# A helical minibinder against a Microbacteriaceae glutaminase

The surface this binder covers on a Microbacteriaceae glutaminase combines an arginine-rich helix with neighbouring strands and loops, placing positive charges beside small nonpolar patches. All structures and binding effects described here are computed, and none has been measured.

Target sequence, possibly a single domain: MTALADLLAEAIADLEGLPDESLGVWRQSRGIGRLRAAPTLQPAGRAWRLGVLLIDRQGNLYATGEVTRAIEPQIAVTSRTLLAEERREIRRAAARGKFPEGEVVNHSYTPIDVDELARAGASGPLLISDGIVRVRWKAGDGTRPLDAYLRERIGLLREG

Starting binder, 82 residues: MLDPEEYRERLAEISGPRAREEIVEVMERAYEEASALVRRGEASLEEIDRVYAAMLEANREWYSPEQDEYLDYFEELFAELQ

Computed backbone of the complex, before any changes:
């Protein structure tokens, strides 16, 4: 895993100056009884989103979860589908948070445990195969070497 | 009631001139699938939710925040079909 740590440090250096996004965490209602407020998303740092991975400046690594924007929906139409209404409420929860208006917010992401990856050979979308770290980047059995995946995604982010 | 040309025009407006072709293709496929359900008299909230969920999963890697506005528009179209 020393090679992984070196790879992440190199990626962070390459990412410097490129656009990052907010990390958000859900905050539960803190009220008592009738005073309970709706759940909100609140700022929890920043990270670069590289496909299925998030990486921050401290070298923490996450599997991406969901992404929303901190902006109140301005649509007059009311959908009746359950999934669509859930996504609108998440957007409202981000708008209630202390994010800049319109901020891209990542939430429900999962930490990738580098020590677990080394011990068990897998953590989240990462696995060790034939002595190299690979990424499961979509549903199915396909994987790619992590270094190639990062290079491609940093390149796409740089192009912008 | 869905006009394919109007749908493509709105998709282009929401996605902007730099929308990735992969994103557009996924959204067009979802539109075609939902429209087919309506034409067959098989559209339901559950089945439309299924098409919508598949679209979101297919776009996970390429997700753009502007797509939230498109998702609202997509649902508006299917509210008219129900």

The binder's third helix lies against target Thr81 and Leu83. The loop that follows reaches target Arg49, Val67 and Arg153, and the fourth helix presents acidic side chains to target Arg87, Arg88 and Arg91. Each mutant changes the binder and is compared with the baseline, the best design up to that point.

## The fourth helix and the target's arginines

The first mutant, Asp68Arg, Leu71Phe and Glu75Leu, comes out behind in the prediction. In the baseline, binder Asp68 and Glu75 form salt bridges with target Arg87 and Arg88 respectively, while binder Leu71 grazes Arg87. The mutant cannot be placed reliably, so its contacts are unknown. Removing those acids and adding a positive charge plausibly suits this basic surface poorly.

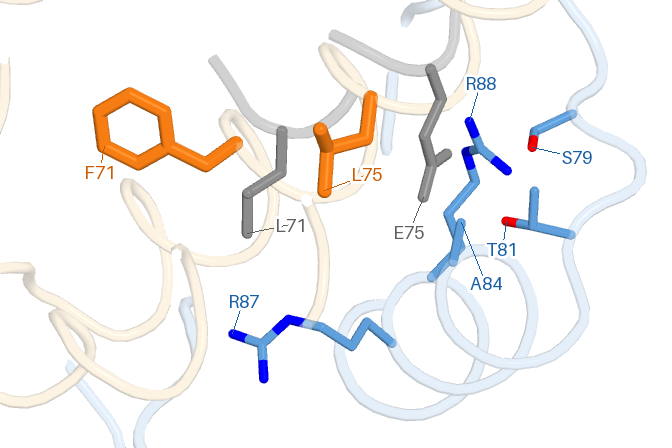
Glu75Leu and Leu71Phe near target Ala84, Arg87 and Arg88, with the designs superimposed, old side chains gray, new ones orange and target residues blue. Throughout, dashed lines are the polar contacts of just the one model drawn; the discussion ignores those that don't recur across predictions.

Leu56Gln, Glu61Gln, Asp68Ala and Glu76Gln together also fall behind, with no dependable binding position. Binder Leu56 normally rests against target Leu83 and Arg87, Glu61 pairs with target Arg153, Asp68 pairs with target Arg87, and Glu76 has no lasting partner. Nonpolar contact and charge pairing are given up together, so their costs cannot be separated.

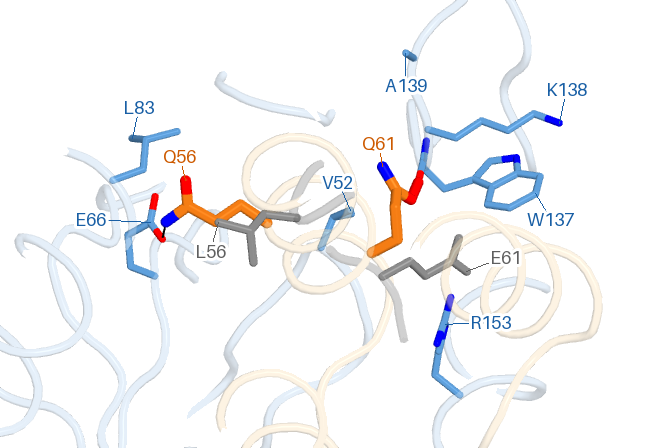
Glu61Gln and Leu56Gln with target Leu83, Trp137 and Arg153.

## The loop between the third and fourth helices

With Tyr52Glu and Tyr63Trp, the design comes out far ahead in the prediction and becomes the baseline. Binder Trp63 keeps the backbone hydrogen bond to target Arg49 and extends its contact from target Val67 to Arg69 and Val104. Binder Glu52 settles against target Leu83, which the tyrosine only brushed, and binder Arg60 gains a salt bridge to target Glu66. The broader indole ring may cover the valine patch better here, though neither change is tested alone.

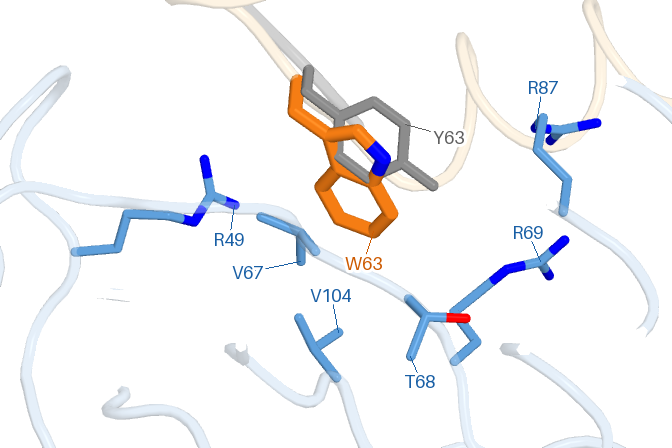
Tyr63Trp with target Arg49, Val67, Arg69 and Val104.

Combining Asn59Lys with Trp63Tyr leaves the mutant far behind, its placement uncertain. Binder Asn59 has no consistent target contact, which makes the loss of tryptophan's reach the more visible explanation in this background.

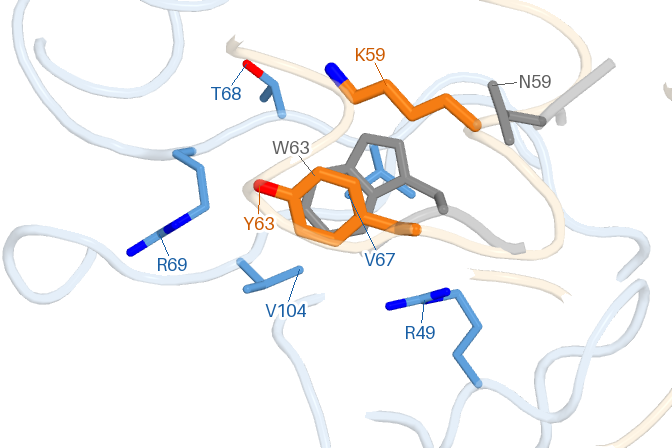
Trp63Tyr and Asn59Lys with target Arg49, Val67 and Val104.

Trp63Tyr paired with Ala79Glu likewise trails by a wide margin and yields no trustworthy complex. Binder Ala79 only skims target Val77 and Ser79, so suspicion again falls on the smaller ring at position 63.

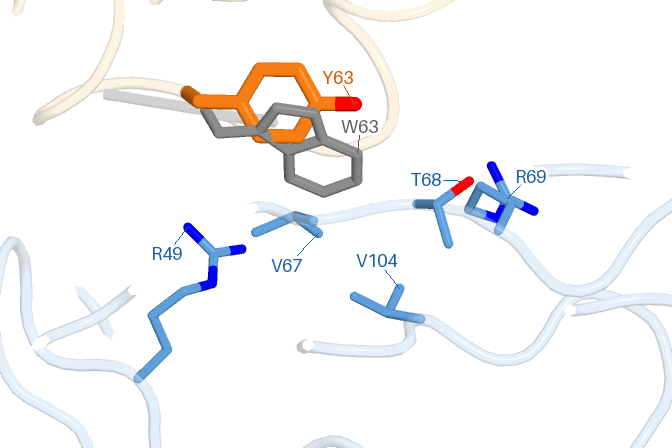
Trp63Tyr with target Val67, Arg69 and Val104.

The prediction also puts Asp49Glu with Trp63Tyr far behind, without settling how it sits. Binder Asp49 hydrogen-bonds to the backbone of target Leu82 and Leu83, an arrangement that a longer side chain could alter. The shared reversion suggests that this baseline relies on Trp63, although another change always accompanies it.

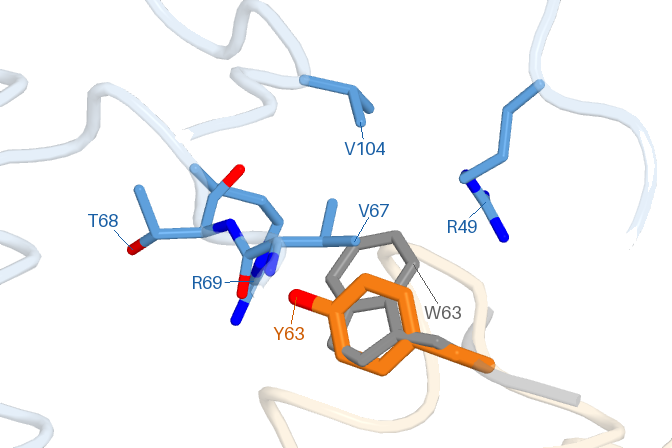
Trp63Tyr near target Arg49, Val67 and Val104, with the designs superimposed.

## The helices flanking the loop

A mutant carrying Glu75Gln and Ala79Thr comes out behind. Binder Gln75 touches target Thr81 and Ala84 but, being neutral, cannot keep the salt bridge that Glu75 makes with target Arg87 in this baseline. Binder Thr79 remains marginal, like the alanine. Binder Trp63 also loses target Arg69 and Val104 as Pro65 takes them up, so the cost may include a shift of the loop.

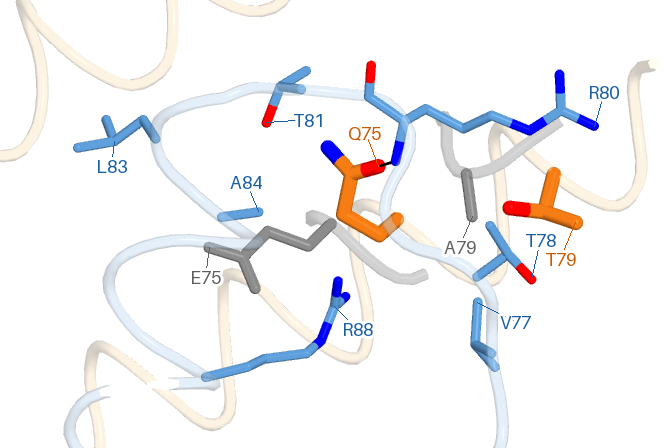
Glu75Gln and Ala79Thr with target Val77, Thr81, Ala84 and Arg88.

Arg20Tyr, Asp49Glu, Glu61Lys and Ala79Gln land far behind as a group, and no credible arrangement emerges. Binder Arg20 and Ala79 contribute little contact in the baseline, while Asp49 holds the target backbone. Glu61 pairs with target Arg153 and hydrogen-bonds to target Tyr149, making repulsion between the new lysine and that arginine a reasonable suspect.

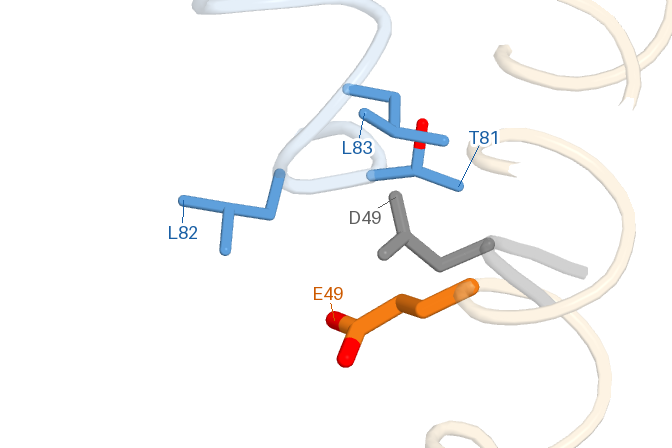
Asp49Glu near target Thr81, Leu82 and Leu83, with the designs superimposed.

For Leu56Tyr with Asp68Gln, predicted binding is far behind the baseline and the orientation is unresolved. Binder Asp68 bridges to target Arg69, Arg87 and Arg91, and glutamine offers that cluster no countercharge. Tyrosine could also crowd the spot where binder Leu56 meets target Leu83.

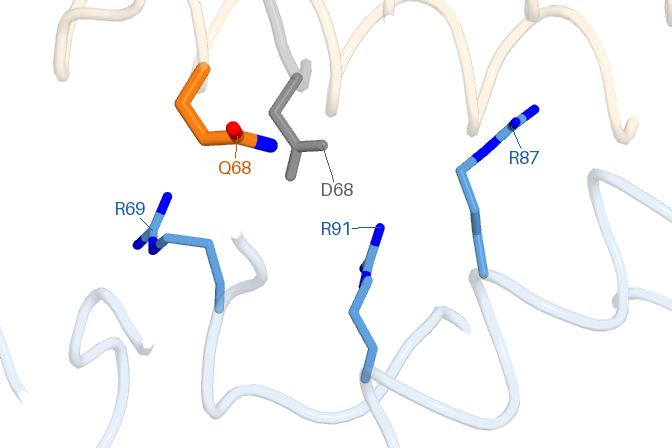
Asp68Gln with target Arg69, Arg87 and Arg91.

Asp49Glu, Glu52Tyr and Glu69Gln come out ahead in the prediction, and all are carried forward. Binder Glu49 exchanges aspartate's bonds to the target backbone for a hydrogen bond to target Thr81. The restored binder Tyr52 covers target Ala84 as well as Leu83, while binder Gln69 gives up a salt bridge to target Arg69. Elsewhere, binder Phe78 reaches target Ala84. Better nonpolar coverage may outweigh the lost polar contacts, and Glu52 is evidently dispensable in this combination.

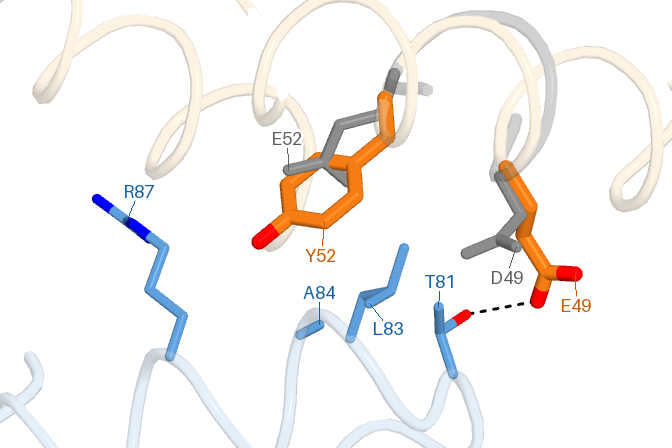
Asp49Glu and Glu52Tyr near target Thr81, Leu83 and Ala84, with the designs superimposed.

Introducing Arg20Pro, Glu49Asp and Trp63Tyr sends the design far behind. Binder Tyr63 retains only target Val67, losing tryptophan's contacts with target Arg49, Arg69 and Val104. Proline removes the hydrogen bond that binder Arg20 now makes to the backbone of target Leu156, and may distort its own helix. Binder Asp49 regains a bond to the backbone of target Leu83, apparently too little to compensate.

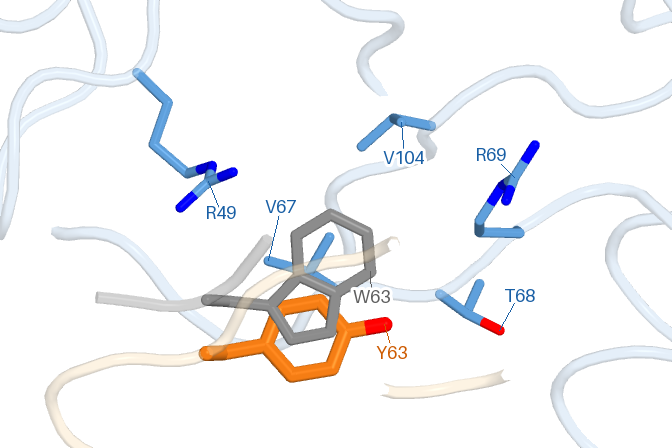
Trp63Tyr with target Arg49, Val67, Arg69 and Val104.

Glu49Lys, Asp68Asn and Leu71Tyr finish far behind too, with no well-defined complex. They replace the binder's hydrogen bond partner for target Thr81, its acid in the target's arginine cluster and its leucine against target Arg87. Asparagine nearly matches aspartate in shape, pointing to charge as a possible cause, but the other changes could contribute.

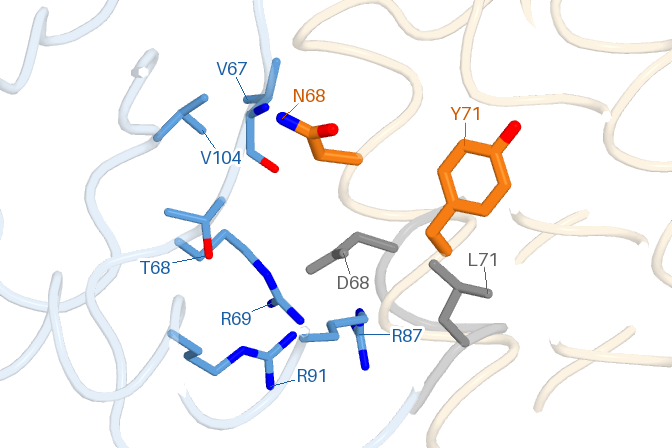
Asp68Asn and Leu71Tyr near target Arg69, Arg87 and Arg91, with the designs superimposed.

## The loop and the edges of the interface

The combination of Asn59Lys, Glu61Ala, Trp63Tyr and Ala79Glu comes out ahead and becomes the baseline. Binder Ala61 stays against target Gly51 and Val52, and a backbone hydrogen bond to target Arg153 replaces glutamate's salt bridge. Binder Tyr63 loses target Arg69 but still contacts target Arg49, Val67 and Val104, while binder Arg60 now takes the backbone hydrogen bond to Arg49. Binder Glu79 reaches target Val77 and pairs with target Arg88, whereas Lys59 merely grazes target Ala139.

All of these changes except Glu61Ala appear in earlier mutants that fall far behind. The small alanine may let the loop seat well with tyrosine, but the baseline has also changed since those mutants, so the credit belongs to the combination.

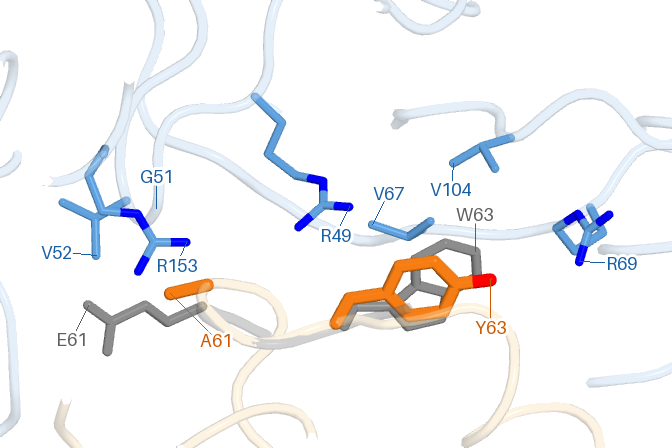
Glu61Ala and Trp63Tyr with target Arg49, Gly51, Val52, Val67, Val104 and Arg153.

Glu49Tyr, Pro65Trp and Glu79His fall far behind in the prediction. Binder Tyr49 touches target Thr81 and Leu83 without glutamate's hydrogen bond, and His79 loses both target Val77 and the salt bridge to Arg88. Binder Trp65 meets target Arg69 more fully than proline does, but binder Lys59 ends up near the like charge of target Arg87. The added aromatic contact seems not to repay the poorer polar pairing.

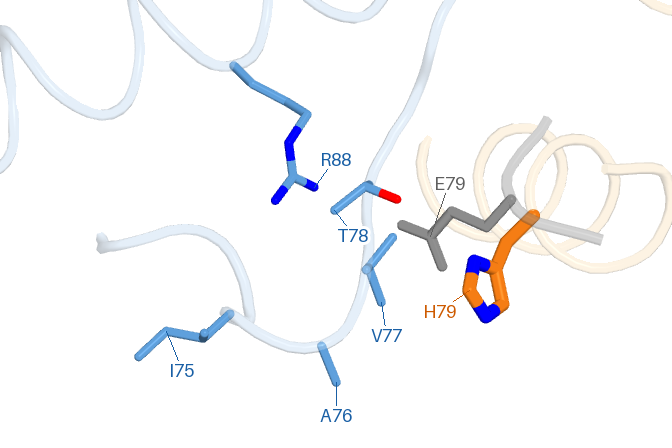
Glu79His with target Val77, Thr78 and Arg88.

Far behind as well is the mutant with Glu49Arg, Asp68His, Glu76Tyr and Glu79Tyr, for which no reliable position is found. Binder Glu76 has no regular partner, but Glu49, Asp68 and Glu79 engage target Thr81, Arg87 and Arg88 respectively. Stripping so much negative charge probably weakens the predicted attraction.

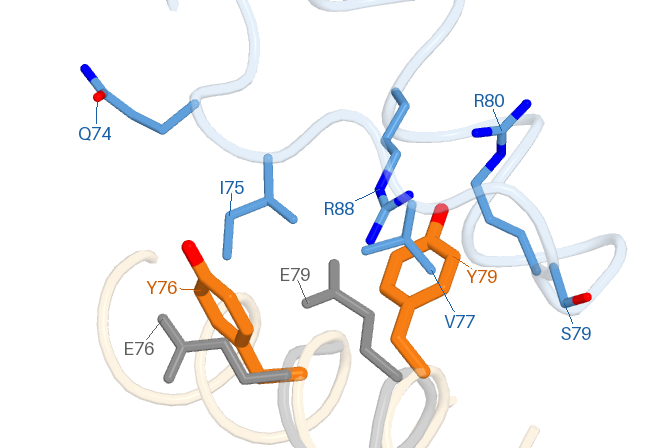
Glu79Tyr and Glu76Tyr near target Val77, Arg80 and Arg88, with the designs superimposed.

Glu49Tyr, Asp68Asn and Leu71Phe also come out far behind, with the binding mode left uncertain. The binder loses the acid bonded to target Thr81 and alters both Asp68 and Leu71 where they meet target Arg87. Lost charge and added bulk are both plausible causes.

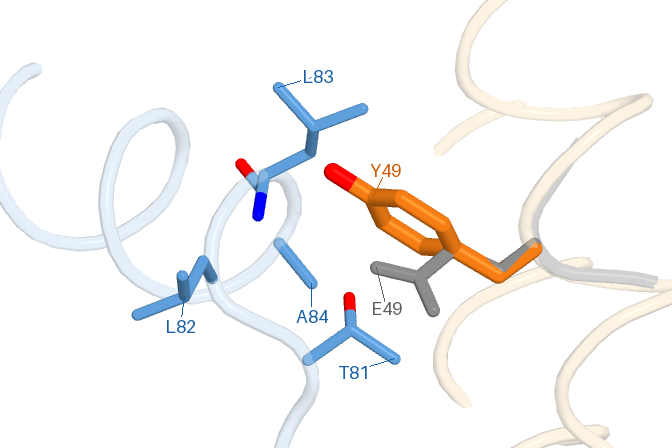
Glu49Tyr near target Thr81, Leu83 and Ala84, with the designs superimposed.

## The interface as a whole

The best design differs from the start by Asp49Glu, Asn59Lys, Glu61Ala, Glu69Gln and Ala79Glu. It comes out far ahead of the starting binder in the prediction, with a confidently modelled interface.

Final sequence: MLDPEEYRERLAEISGPRAREEIVEVMERAYEEASALVRRGEASLEEIERVYAAMLEAKRAWYSPEQDQYLDYFEELFEELQ

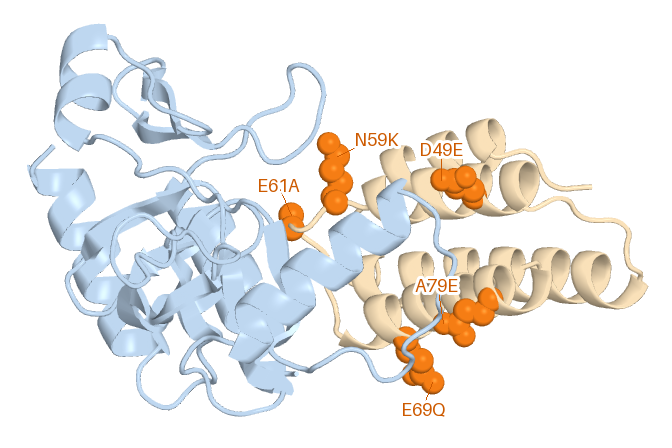
The final complex, with the target pale blue, the binder pale orange and side chains that differ from the start as orange spheres.

The predictions favor an acidic fourth helix, with binder Asp68, Asp72, Glu75 and Glu79 facing target Arg87, Arg88 and Arg91. Every mutant that replaces Asp68 falls behind, though always with other changes. Beside these charges, binder Tyr52, Leu56 and Phe78 supply nonpolar contact around target Leu83 and Ala84, and an acid at binder position 49 hydrogen-bonds to target Thr81.

In the loop, the favored arrangement has a small residue at binder position 61 against target Gly51 and Val52, Trp62 against target Arg153 and Leu156, and backbone hydrogen bonds from binder Arg60 and Ala61. Binder position 63 calls for an aromatic ring over target Val67 and Val104: tryptophan in the better designs with Glu61, tyrosine in the best design with Ala61.

The predictions discourage combinations that neutralize or reverse the acids facing the arginine-rich helix, put basic or aromatic residues at binder position 49, or replace binder Leu56 or Leu71. Because changes always come in groups, these preferences apply most safely with their surrounding residues kept in place.